# Substitutions in a minibinder against a DUF6378 domain-containing protein

The binder covers a mostly helical surface of a DUF6378 domain-containing protein from Pseudomonadota. Alanine, leucine, methionine and phenylalanine side chains form a nonpolar patch there, bordered by charged residues.

Target sequence: MDLPIRPRRCNKHLPRIRLAAHTSRSDAQLRQSAPDILRQAAQTIDDRAAERDQEQERSMGRAVAAFNALTGHQMSERDGWLFMATLKIARATNTPTGNPDDYIDLAAYGALAGESVA

Starting design, a minibinder of 72 residues: MDLDEALKILFSFQFPSAEEGARYLEEREKELKEKGLSPEEIQKILKEIIEEGAKEFLREVEEFLERFGKKQ

Structure prediction before any mutation:
């Protein structure tokens, strides 16, 4: 499952008249706080929820249904989200500096797994 | 859900997005057209790519369930 449409992008639509001297640091120098990562994970989840009305949308429910139909397993959506989380963990551990998107996705998958059982 | 739809769904989850999965297939199709393959040959090859990718993904999910699945 991919989380949506604007990967690696913070929302920059803030009107800041007094930003004439404000310059963003290079991407290599940007550090995200843990709350910033959580906010981006929430944003990613919200963006995907806005796309749920599209019939062509890739969804965990459809993926799990396909997996169960082909294999005979009874995997839950929770299992699917947790599987996606393990993929992000594996990718992060194989990349010394890591890609911030991996941690944003990991947080989102954990939250989605929790939501599926709430 | 028919088999082809299920395989395409599972194949797509190997990519960060469904769009990247589609782009991957488009690039493979372009390469095959440049080699002069017929539309029928190209369709068969793309279907095989989808099937093999889906099977690889299935194998990984089954391994996950075996290793991390909850005991009953």

At the start, the binder's first helix lies along the target from Arg58 to Leu70, while its third helix covers target Phe67, Met75 and Phe83. All structures here are computed, and every effect on binding is a prediction rather than a measurement. Each mutant is made from and compared with the working design, meaning the best design so far.

## K70Q

K70Q is predicted to be neutral, and Lys70 stays. Neither lysine nor glutamine keeps a lasting contact with the target from this binder loop, so the charge there appears to matter little.

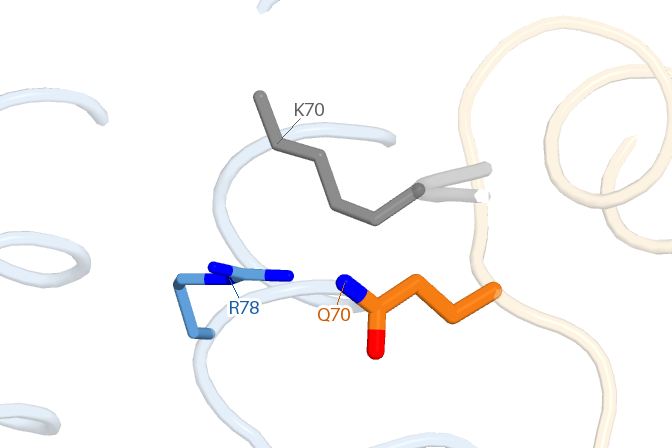
K70Q is shown near target Arg78, with the old side chain in gray, the new one in orange and the target residue in blue. The close-ups each come from a single predicted structure, whose polar contacts are dashed; the description keeps to bonds found in a majority of the models.

## L65V

With L65V, the modelled interaction gets weaker. Binder Leu65, on the third helix, rests against target Phe67, His73, Met75 and Asp79, whereas the mutant cannot be placed reliably. The shorter, branched valine may fail to reach across this patch, and it is also less suited to a helix.

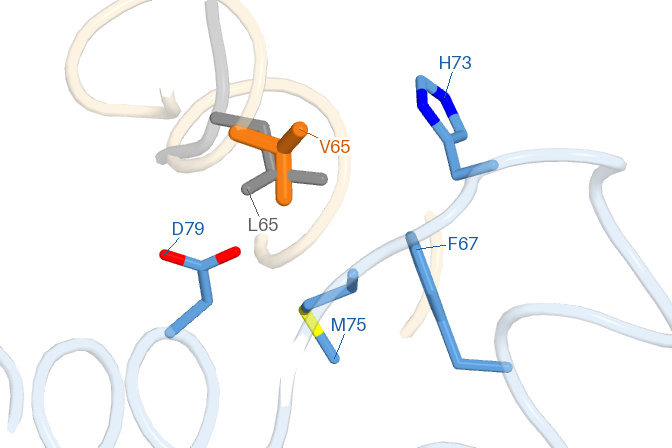
The L65V mutant is laid onto the earlier pose beside target Phe67, His73, Met75 and Asp79.

## L58F

Predicted affinity decreases with L58F. Binder Leu58 meets target Phe67 from the third helix. The mutant's pose is uncertain, but a rigid aromatic ring may fit this spot less well than leucine, even though both are nonpolar.

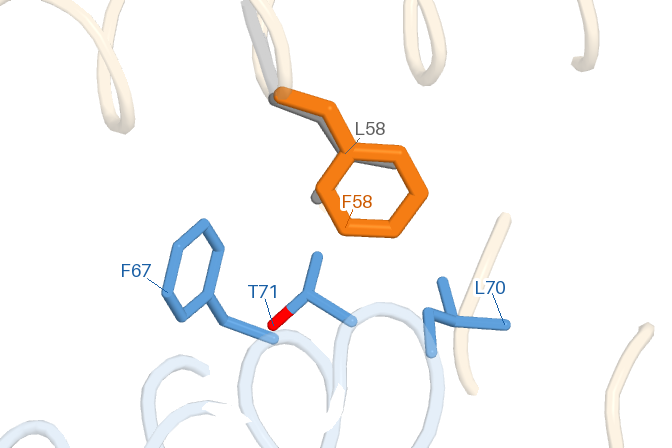
L58F is overlaid on the earlier pose with target Phe67, Leu70 and Thr71.

## L3K

The L3K mutant is predicted to bind more tightly and becomes the working design. On the binder's first helix, Leu3 only grazes target Leu70, while Lys3 packs against it, plausibly using its hydrocarbon stem and leaving its charge in water. The pose adjusts, bringing binder Met1 onto target Ala65, Leu7 onto target Leu70 and Ile9 onto target Ala66. The gain may therefore reflect better seating of the whole helix.

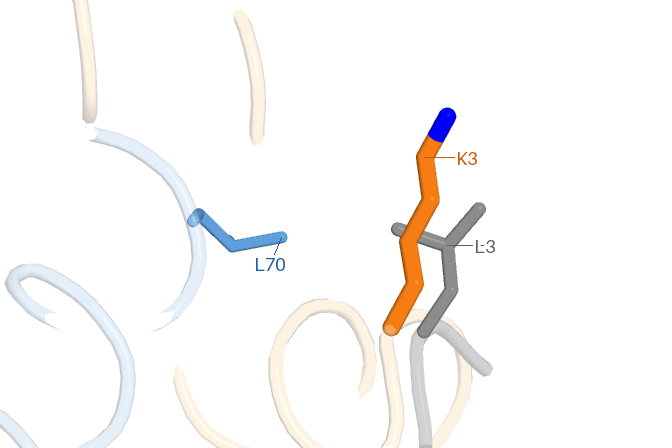
L3K is shown with target Leu70, the old binder laid onto the new pose.

## L65W

L65W leaves predicted affinity about the same and is not kept. Tryptophan retains leucine's contacts with target Phe67, His73 and Met75 and extends to Gln74 and Asp79. As the binder moves, its Glu62 hydrogen-bonds to target His73, but its Leu10 leaves target Phe67 and its Ala18 leaves target Arg58. Gains and losses may cancel. Together with L65V, this suggests that position 65 needs reach but gains little from extra bulk.

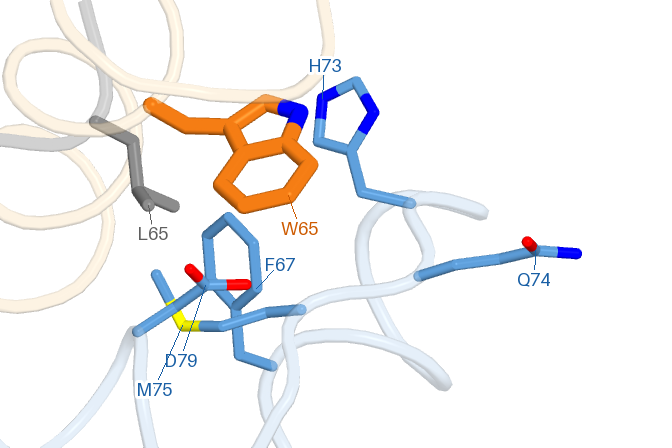
L65W is shown among target Phe67, His73, Gln74, Met75 and Asp79.

## M1I

M1I is predicted to be deleterious. At the binder's N-terminus, Met1 spans target Ala65 and Ala66, while isoleucine, in a shifted pose, keeps only Ala66. A flexible, unbranched chain probably lies more easily across these small side chains.

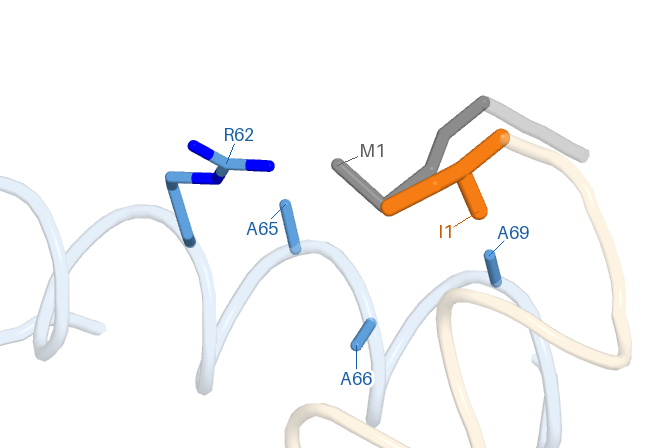
M1I appears beside target Arg62, Ala65, Ala66 and Ala69.

## I9D

The I9D mutant is expected to be a much weaker binder. Ile9, on the binder's first helix, lies against target Arg62 and Ala66, and no dependable pose emerges with aspartate. Although an acid could in principle pair with the arginine, losing nonpolar packing and partly burying a charge likely cost more.

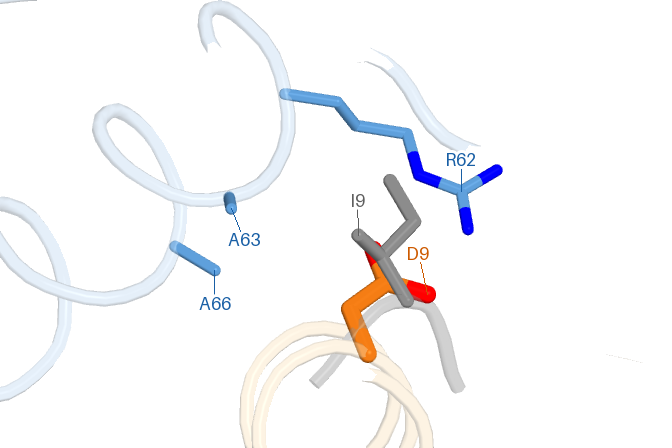
I9D is shown with target Arg62, Ala63 and Ala66.

## V61M

With V61M, the modelled interaction gets much stronger, and the substitution joins L3K in the working design. Valine and methionine both touch target Phe67, Met75 and Phe83 from the third helix, but the longer, flexible methionine probably fills the space among them better. The binder also resettles: its Phe13 reaches target Ser59, and its Leu58 and Glu62 reach target Thr71. In exchange, binder Leu10 loses target Phe67 and Leu70, and binder Ala18 loses target Arg58.

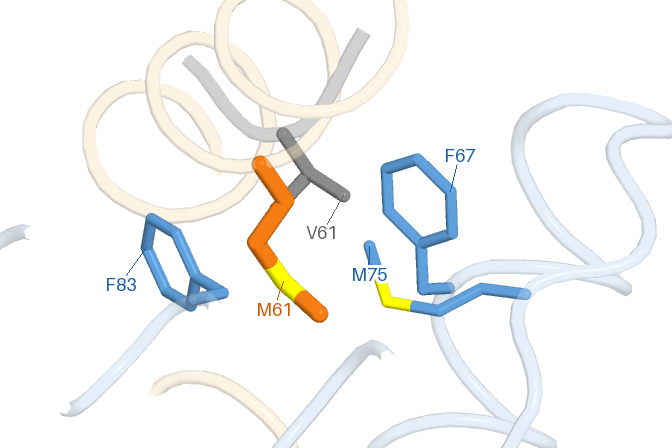
V61M is shown among target Phe67, Met75 and Phe83.

## F11Q

Predicted affinity decreases sharply with F11Q. Binder Phe11, on the first helix, only brushes target Leu14, and the mutant has no well-defined placement. So slight a contact does not explain the loss. The ring might instead support the binder's own fold.

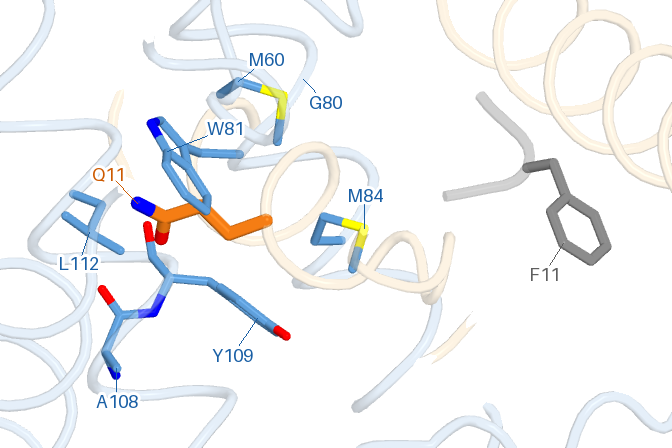
F11Q is laid onto the earlier pose, with target residues including Met60, Trp81, Met84 and Tyr109.

## E48S

E48S makes no appreciable difference to the modelled interaction, so Glu48 remains. Neither side chain engages the target steadily from this third-helix position, which is consistent with its tolerating a smaller, uncharged residue.

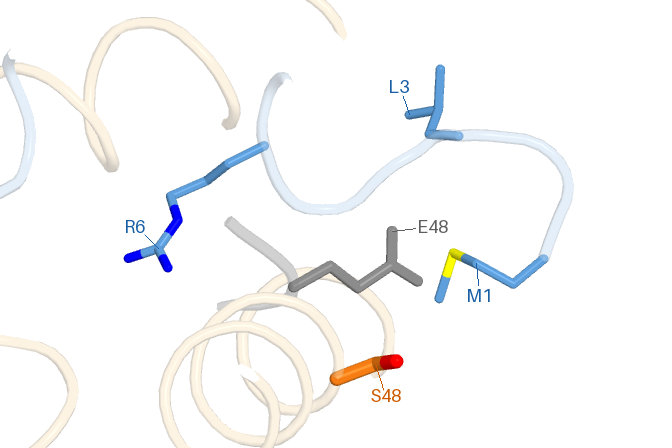
E48S appears with target Met1, Leu3 and Arg6.

## G53H

G53H is predicted to be beneficial and is carried forward with L3K+V61M. Binder Gly53 has no stable target contact, whereas histidine reaches from the third helix to Leu14 and Ile17 in a target loop. In the adjusted pose, binder Ile49 also meets target Leu14. The ring seems to extend the interface onto this loop, and replacing glycine may also steady the helix.

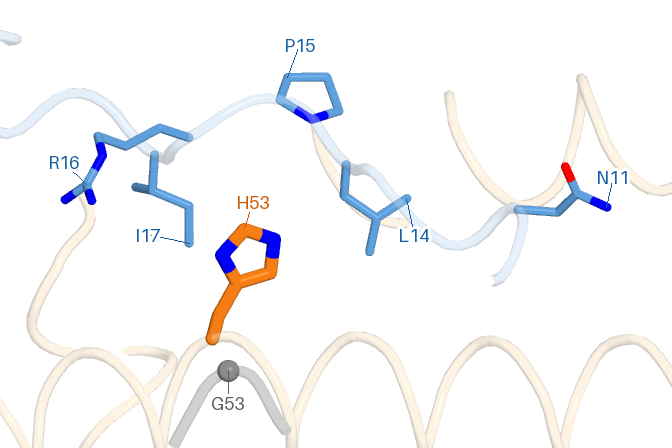
G53H is shown beside target Asn11, Leu14, Pro15, Arg16 and Ile17.

## F13Q

The F13Q mutant is predicted to bind more weakly. From the first helix, binder Phe13 nestles among target Arg58, Ser59, Met60, Ala63 and Met84, of which glutamine retains only Ala63. Binder Pro16 gains a backbone hydrogen bond to target Arg58, but binder Phe15 and Ile49 lose their packing on the target loop. A polar amide appears to be a poor replacement for the broad ring.

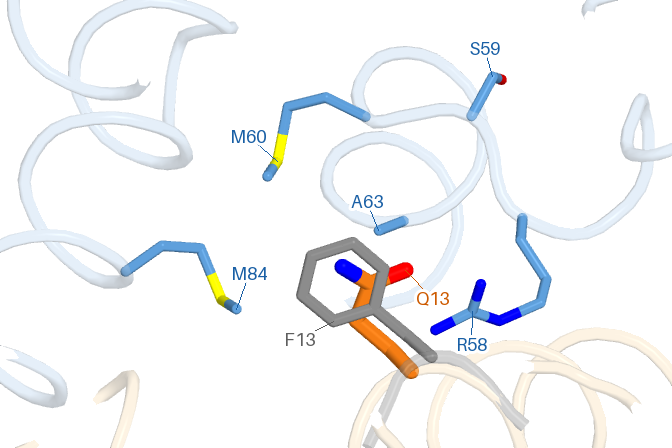
F13Q is shown with target Arg58, Ser59, Met60, Ala63 and Met84, the old binder laid onto the new pose.

## L10N

L10N is predicted to be strongly deleterious. Binder Leu10 covers target Ala63 and Ala66, while asparagine only skims these and nearby Phe67 and Leu70. The alanines' methyl groups offer an amide no hydrogen-bonding partner, which likely explains the preference for leucine. The pose changes too, and binder Ser12 loses a hydrogen bond to target Arg58, although binder Glu62 gains one to target His73.

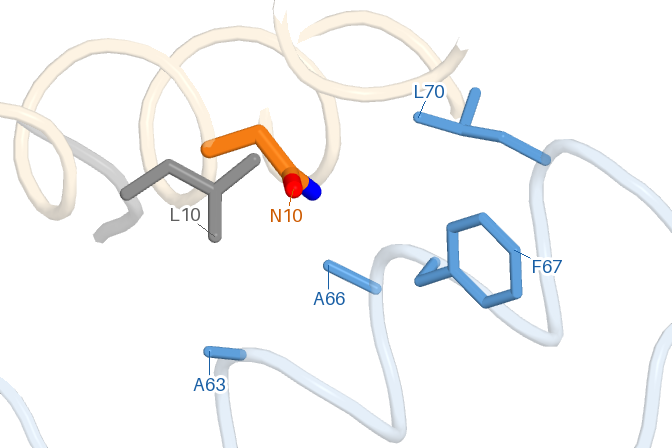
L10N appears with target Ala63, Ala66, Phe67 and Leu70.

## S12P

With S12P, the modelled interaction gets far weaker. Binder Ser12, late in the first helix, holds target Arg58 through backbone and side-chain hydrogen bonds, whereas proline merely leans on it. Proline has no hydroxyl and may distort the helix. In the shifted pose, the salt bridge from binder Glu5 to target Arg62 also disappears, and new contacts from binder Pro16 and Ala18 to target Arg58 do not appear to compensate.

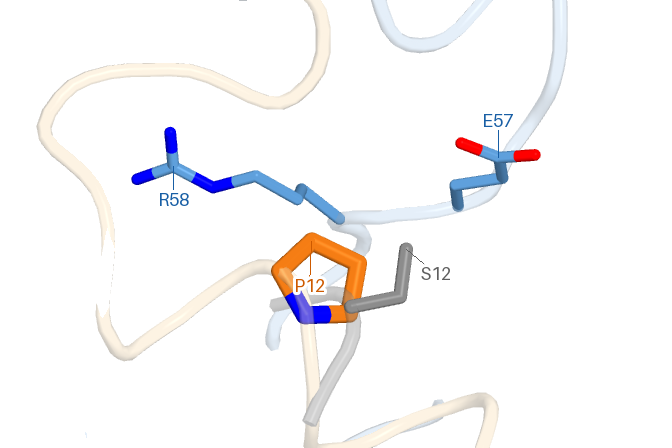
S12P is shown next to target Glu57 and Arg58.

## Q14D

The Q14D mutant is expected to be a weaker binder. At the end of the first helix, binder Gln14 lies against target Ile17 and Leu19, while aspartate makes only glancing contact with target Arg9. Binder Ala18 also loses its backbone hydrogen bond to target Glu55. A shorter, charged side chain probably suits this nonpolar part of the loop poorly.

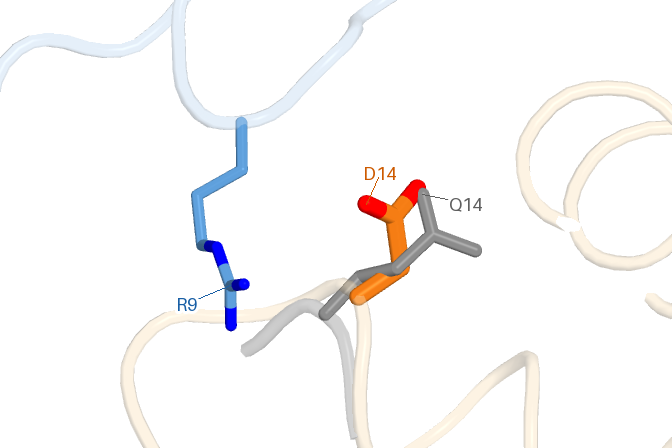
Q14D is shown with target Arg9, the old binder overlaid on the new pose.

## F15L

Predicted affinity decreases greatly with F15L. In the loop after the first helix, binder Phe15 rests on target Ile17. Leucine keeps the backbone hydrogen bond to target Arg58 but packs against target Pro15 instead. Hydrogen bonds from binder Ser12 to target Arg58 and from binder Ala18 to target Glu55 are lost, suggesting that the ring's shape helps position this whole region.

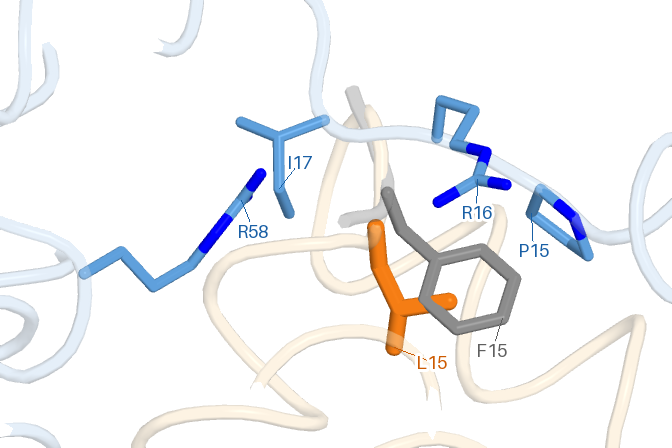
F15L is shown with target Pro15, Arg16, Ile17 and Arg58, the old binder laid onto the new pose.

## L3K+G53H+V61M

The best design overall carries L3K+G53H+V61M. It is predicted to bind much more tightly than the starting design, with a confidently modelled interface.

Final sequence: MDKDEALKILFSFQFPSAEEGARYLEEREKELKEKGLSPEEIQKILKEIIEEHAKEFLREMEEFLERFGKKQ

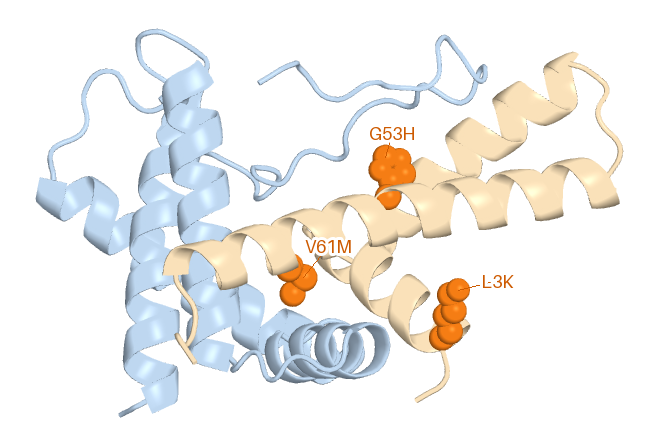
The final complex is shown with the target in pale blue, the binder in pale orange and the L3K+G53H+V61M side chains as orange spheres.

## What the predictions favor on this target

The predictions favor well-fitted nonpolar side chains over target Phe67, Met75 and Phe83: leucine at binder position 58, methionine at 61 and at least leucine's reach at 65. Binder Phe57 and Phe64 also cover this patch but are untested. Along the target helix from Arg62 to Leu70, they favor a flexible Met1 and Lys3 and an aliphatic Ile9 and Leu10 on the binder.

Around target Arg58, the preferred binder residues are a hydrogen-bonding Ser12 and an aromatic Phe13. The target loop bearing Leu14, Ile17 and Leu19 is best served by the binder's Phe11, Phe15 and His53 rings and its uncharged Gln14.

The predictions argue against polar replacements at binder positions 9, 10, 11 and 13, proline at 12 and aspartate at 14. Nonpolar character alone is not enough, since M1I, F15L, L58F and L65V all lower predicted affinity: each side chain also needs a length and shape that match its part of the target.